Scientist: How does a small helical binder grip a surface that mixes aromatic rings and greasy patches with charges of both signs? The target is a STAS/SEC14 domain-containing protein from Verrucomicrobiota.

Its sequence: MPFEYSWEERGFYCRFWGEVPEWEIKAKNVNFSNDPRCDDCLYQILDGTDIDAFILPAQGITKIASNDIGMCAYLKSLSVVLVGTKPEVRDVFQQYVSTCLRMNITWKFHICETLEQARKWLKQQEKVRSREKNPNANSKLENRT

The starting minibinder, of 63 residues: NEEKEFYEKIGDDLADLLNKILTSDDEEKIQEYAEDYKNILEEDLGFSDKKTEKILEFILELR

Co-folded model of the target and the binder:
Amino acid sequence: MPFEYSWEERGFYCRFWGEVPEWEIKAKNVNFSNDPRCDDCLYQILDGTDIDAFILPAQGITKIASNDIGMCAYLKSLSVVLVGTKPEVRDVFQQYVSTCLRMNITWKFHICETLEQARKWLKQQEKVRSREKNPNANSKLENRT
Amino acid sequence: NEEKEFYEKIGDDLADLLNKILTSDDEEKIQEYAEDYKNILEEDLGFSDKKTEKILEFILELR
């Protein structure tokens, strides 16, 4: 496989490296969408720590975001974190995120430099979800001054 | 290679069909495009009938 992935208890981890063509991203999304664990998934990590560049045609980002629209039928709330060591890689991630938001994809996105930062952000997202489900507990914990 | 060609064609076809579904004024054409979209999801990508129906309902609501 030109990428690797694993299912976590509440999420999906995938890792790409080197030069990443559009078709590898599509293959990953098909593997994710076809697994029954997708329906209960709370987050996806795209680990691009070792990505050097994306090899995308004209309109490639729009095409990827367009193909992802159908997943919103099943995944209204998903936390997507995109890890890129290189600024050029993070620029591509930002273009993708901006395109998704313009298309009204309802996911939460975060772009960061390290997997450690990604894991910290996901822990914070879990706390936000916990507060939304139990507002009285959150009120007690957040004490106002 | 064959995986590259497969996924590139699928991605291109789905994006083209989505654009046609969202922009066509001809209801019979919209149904043809939706059926082609459905067939790609089910026959080429292996999606279940239930998941495919939800995706198409969502897409048609975007119009």

Colleague: It has to cover nonpolar surface without crowding it, while leaving polar groups with partners or water. All structures and binding changes here are computed predictions, not measurements.

Scientist: Each round mutates the working design, meaning the best binder so far. Does K4->E, in helix 1, make it stick better?

Colleague: No, predicted binding stays roughly where it is, so we keep the starting design. Lysine and glutamate both lie against target W23, which suggests that their carbon stems matter more to this contact than their charge.

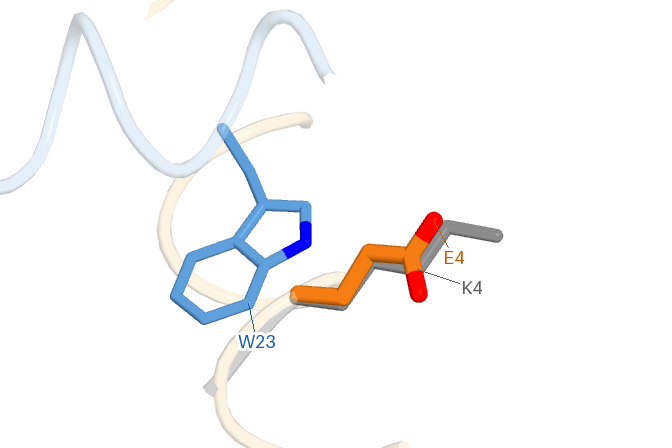
K4->E beside target W23, with the old side chain gray, the new one orange and target residues blue. These views use one predicted model apiece and draw its polar contacts as dashes; the text counts only contacts that most of the models share.

Scientist: How does K4->H + K50->F stack up against the working design?

Colleague: Behind it in the predictions. Histidine still meets target W23. In helix 3, K50 grazes target Y74, whereas phenylalanine finds no steady partner. Binder K51 gains a salt bridge to target D39, but binder E8 approaches the similarly charged target E22. Neither mutation can be blamed alone.

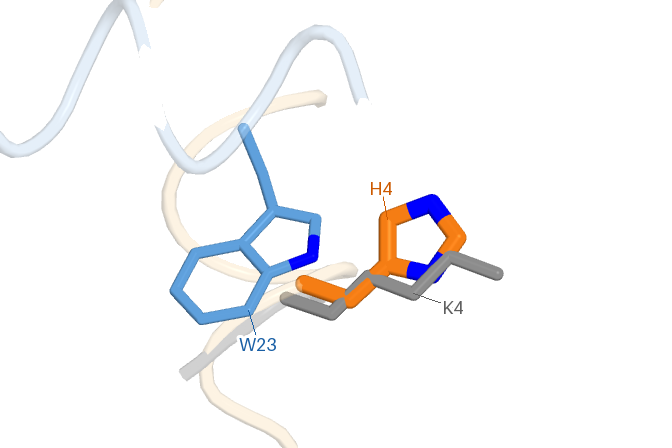
K4->H beside target W23.

Scientist: Is K4->Y + G11->Y, both in helix 1, a weaker or stronger partner?

Colleague: Far weaker, the model predicts. Beforehand, K4 rests on target W23 and G11 brushes target K26, K63 and N67. Afterwards, the binder cannot be placed reliably. Two added rings may crowd the interface, but there are no dependable contacts to check.

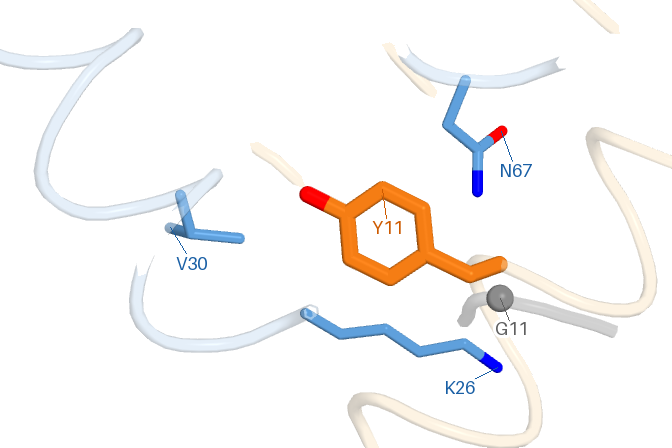
G11->Y with target K26, V30 and N67.

Scientist: Does E8->Q + D36->E reduce affinity?

Colleague: No, predicted affinity is about the same. In helix 1, E8 only skims target W23, while glutamine's amide hydrogen-bonds to target E22, with no evident net benefit. Position 36, in helix 2, has no lasting target contact either way.

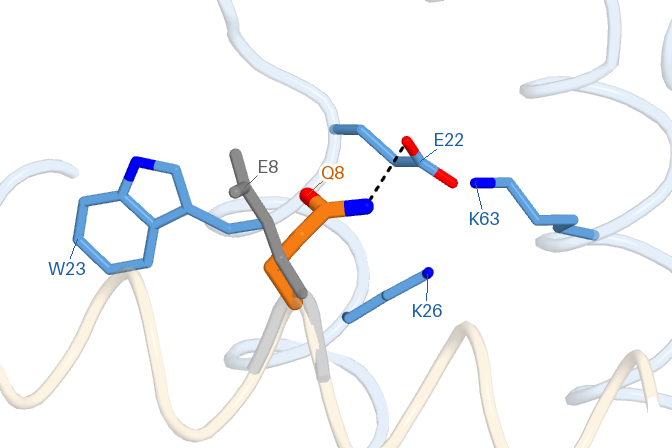
E8->Q with target E22, W23, K26 and K63.

Scientist: Is the interaction likely to be reinforced by F58->G, in helix 3?

Colleague: Yes, it is predicted to strengthen, and this becomes the working design. Phenylalanine lies against target I69, C72 and A73; glycine just grazes A73. Meanwhile, binder L18 reaches target I69 and binder K51 forms a salt bridge with target D39, although binder E8 nears target E22. Removing the ring may let the binder settle better overall.

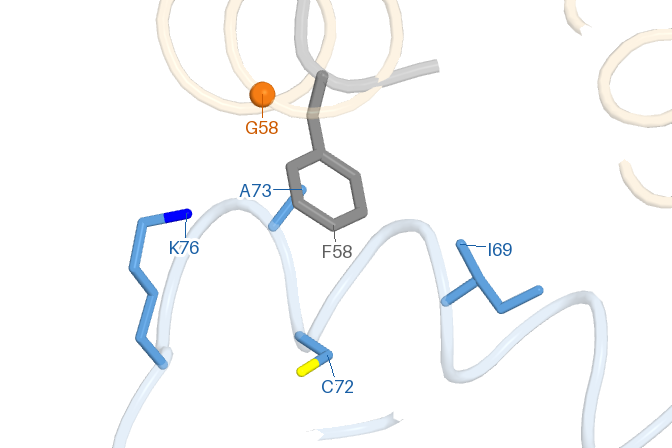
F58->G with target I69, C72, A73 and K76.

Scientist: Is T52->A, also in helix 3, worse at binding than this working design?

Colleague: No, it is computed to be equivalent and is not kept. Neither side chain holds a target contact, so losing the hydroxyl apparently costs the interface little.

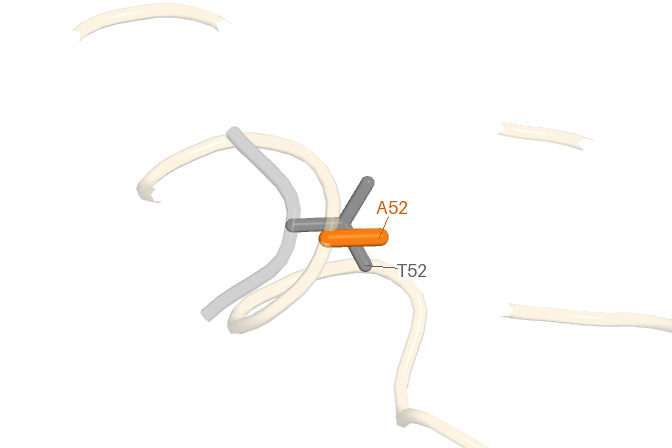
T52->A, with no target residue close enough to draw.

Scientist: Does E8->Q on its own make the binder stick better now?

Colleague: No, predicted binding gets worse. Glutamate leans on target W23 while sitting near the negative target E22. Glutamine replaces that repulsion with a hydrogen bond but gives up the W23 contact, which may be worth more here.

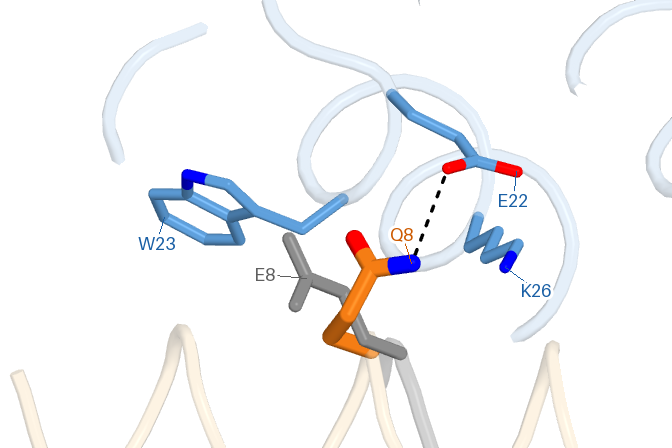
E8->Q with target E22, W23 and K26.

Scientist: How does G46->A, in the loop after helix 2, compare?

Colleague: Roughly level in the model, so glycine stays. Both residues lightly touch target N34. The salt bridge from binder K51 to target D39 disappears without a clear penalty.

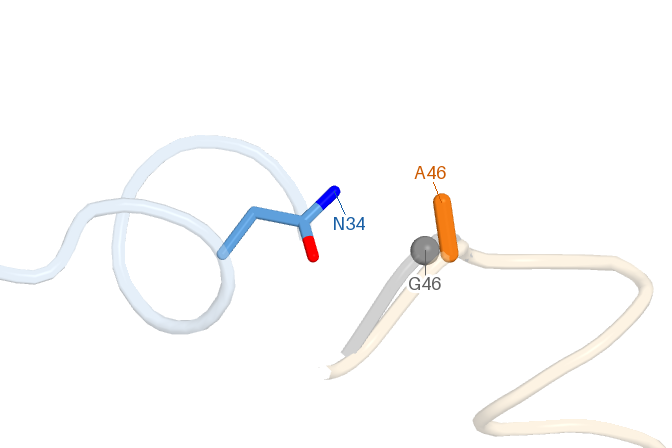
G46->A beside target N34.

Scientist: Does K51->I, in helix 3, make a weaker or stronger partner?

Colleague: A much weaker one, by prediction. Lysine hydrogen-bonds to the backbone of target S33, pairs with target D39 and lies along target Y74. With isoleucine, no trustworthy binding arrangement emerges. A short, branched hydrocarbon cannot supply lysine's reach or polar tip, which probably explains the loss.

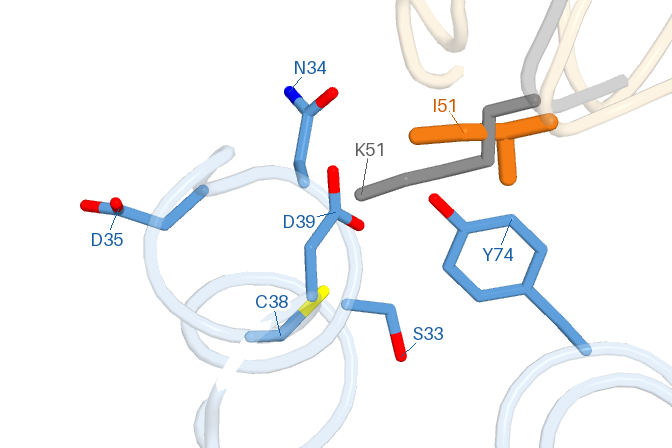
K51->I with target S33, N34, D39 and Y74 among its neighbours.

Scientist: Does L45->A, in helix 2, reduce affinity?

Colleague: No, it raises predicted affinity and joins the working design. Leucine presses against target V30; alanine drops that contact but keeps the backbone hydrogen bond to target N34. A smaller side chain may ease the fit, though no new contact accounts for the gain.

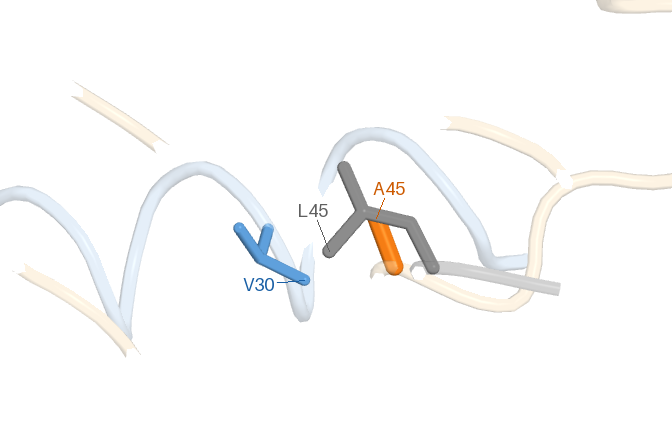
L45->A beside target V30.

Scientist: Is K4->Y alone likely to reinforce the interaction?

Colleague: No, it is expected to undermine it. Tyrosine meets target W23 as lysine does, and binder A15 gains a backbone hydrogen bond to target N67. These contacts do not explain the decline.

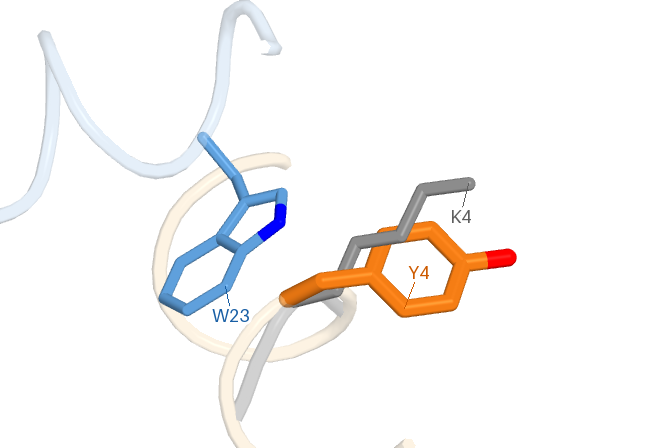
K4->Y beside target W23.

Scientist: Is K4->R + Y7->M, both in helix 1, worse at binding?

Colleague: Yes, far worse in the predictions. Arginine preserves the contact with target W23. However, Y7 spans target W23, K26, A27 and V30, while methionine reaches only A27. New backbone hydrogen bonds, from binder E8 to target K26 and binder A15 to target N67, do not compensate. Losing the broad ring is the likely cause, though this pair does not isolate it.

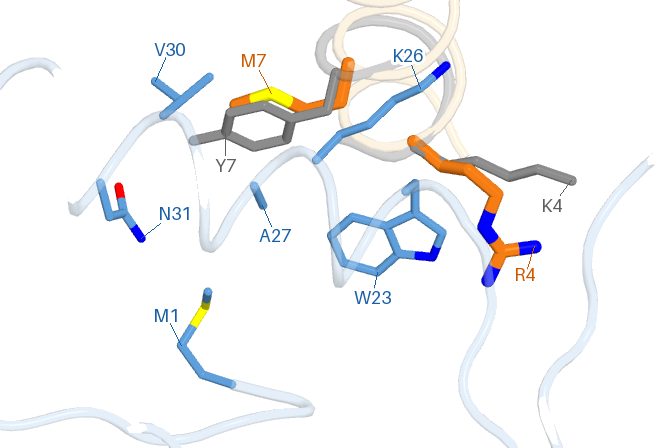
K4->R + Y7->M with target residues including W23, K26, A27 and V30.

Scientist: Does I10->F, in the same helix, make the binder stick better?

Colleague: No, modelled binding falls sharply. Isoleucine hardly reaches target V30, whereas phenylalanine sits against it. The ring may wedge the surfaces apart or disturb the binder's own packing; the added contact alone does not explain the drop.

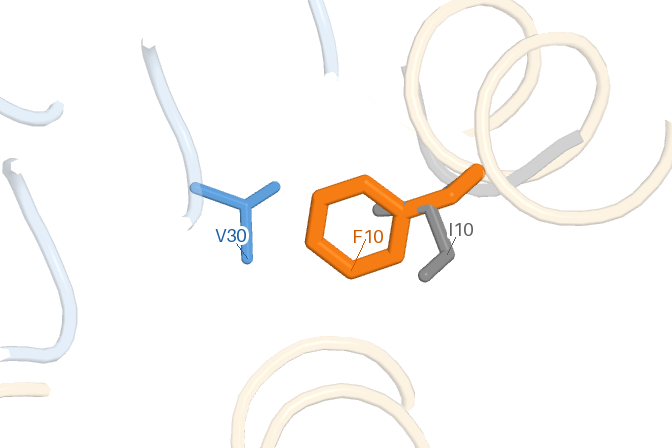
I10->F beside target V30.

Scientist: How does F47->L + K54->I stack up?

Colleague: Ahead on predicted binding, so both are carried forward. In the loop, leucine keeps phenylalanine's contacts with target S33 and N34. In helix 3, isoleucine replaces lysine against target Y74, and binder A45 now reaches target V30. A slimmer loop residue may allow a closer approach, and isoleucine may suit the aromatic surface, but their contributions cannot be separated.

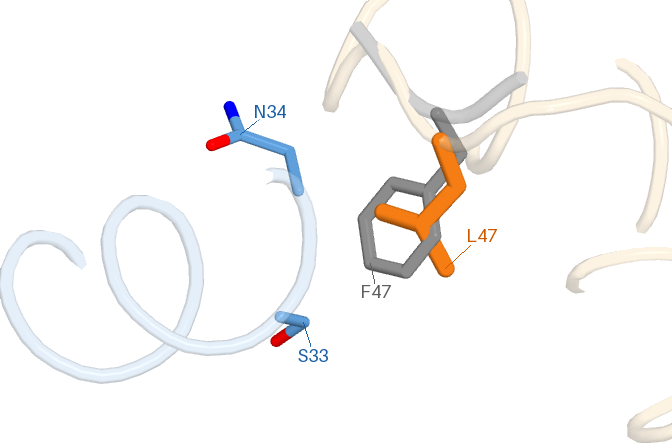
F47->L with target S33 and N34.

Scientist: On this background, is E8->Q a weaker or stronger partner?

Colleague: Neither, according to the model, so glutamate stays. Glutamine trades repulsion from target E22 for a hydrogen bond, retains contact with target W23 and bonds to its backbone. Binder Y7 loses contact with target K26, however, possibly cancelling those gains.

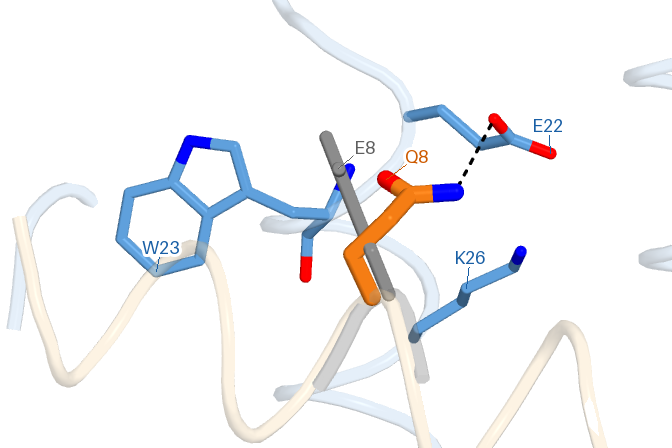
E8->Q with target E22, W23 and K26.

Scientist: Does S48->T, in the loop, reduce affinity?

Colleague: No, computed affinity is essentially unchanged, and serine stays. Neither residue steadily engages the target, so the extra methyl group seems to have nothing to cover.

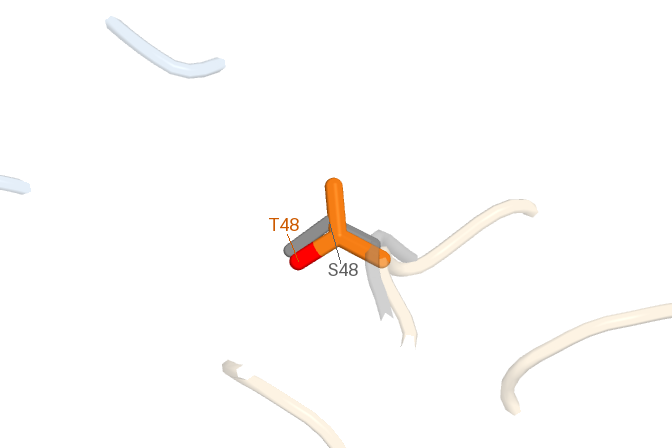
S48->T, with no target residue near enough to show.

Scientist: Is K50->R, in helix 3, likely to reinforce the interaction?

Colleague: No, it is predicted to leave it as is, and is not adopted. Lysine has no stable partner, and arginine only brushes target Y74, presumably too lightly to matter.

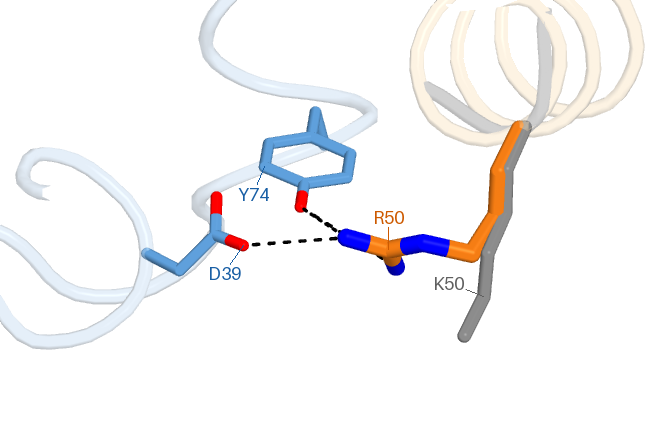
K50->R with target D39 and Y74.

Scientist: Is I10->T + L18->I, both in helix 1, worse than the working design?

Colleague: No, predicted binding is equivalent, and neither is kept. Threonine loses the faint touch on target V30. L18 nestles against target S66 and I69, while isoleucine only skims those and target N67 and G70. A backbone hydrogen bond from binder A15 to target N67 may offset the looser fit.

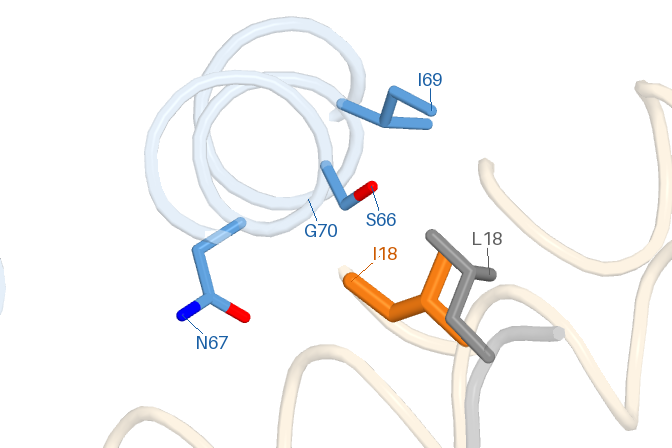
L18->I with target S66, N67, I69 and G70.

Scientist: Does G11->M + L18->I make the binder stick better?

Colleague: No, modelled binding stays about level. Methionine keeps glycine's backbone hydrogen bond to target N67 and adds side-chain contacts with target K26, V30 and N67, so position 11 can apparently house a flexible chain. I18 holds target I69 but loses S66. Binder A15 gains its bond to target N67, while binder A45 leaves target V30. The gains and losses may balance.

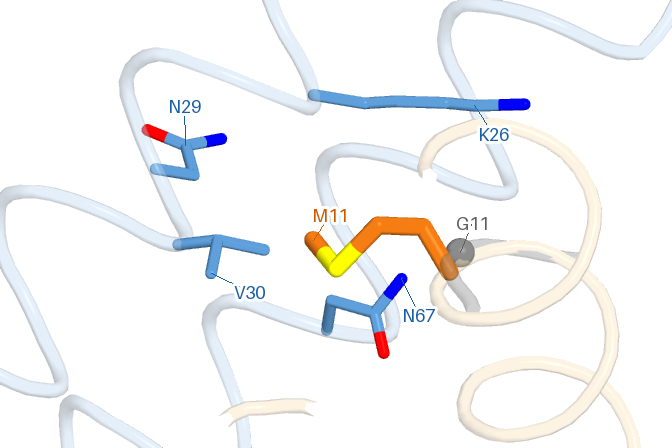
G11->M with target K26, N29, V30 and N67.

Scientist: Which design is best overall?

Colleague: The one carrying L45->A + F47->L + K54->I + F58->G. It is predicted to bind far better than the start, with a confidently modelled interface.

Its sequence: NEEKEFYEKIGDDLADLLNKILTSDDEEKIQEYAEDYKNILEEDAGLSDKKTEIILEGILELR

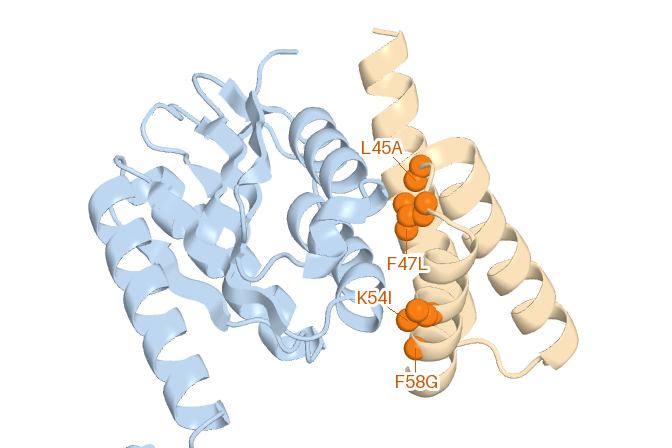
The final complex, with the target pale blue, the binder pale orange and side chains that differ from the start as orange spheres.

Scientist: So what does this target want from a binder?

Colleague: In helix 1, the predictions favor a broad ring at binder position 7, covering target W23 through V30, with binder E3, K4 and E8 also gathered around W23. Binder D12 pairs with target K26 and K63, and binder A15 rests on K63, though neither is varied here. An aliphatic residue at binder position 18 meets target I69.

Across the interface, they favor lysine at binder position 51, whose length and polar tip serve target S33, D39 and Y74. Binder I54, I55 and I59 provide nonpolar cover around target G70 and Y74. Small residues are favored at binder positions 45 and 58, and leucine at 47 together with isoleucine at 54.

The predictions argue against phenylalanine at binder position 10, tyrosine at 4 and isoleucine at 51, and probably against giving up the ring at 7. Extra contacts or hydrogen bonds do not reliably improve predicted binding here; the favored design keeps its apparent anchors and trims bulk elsewhere.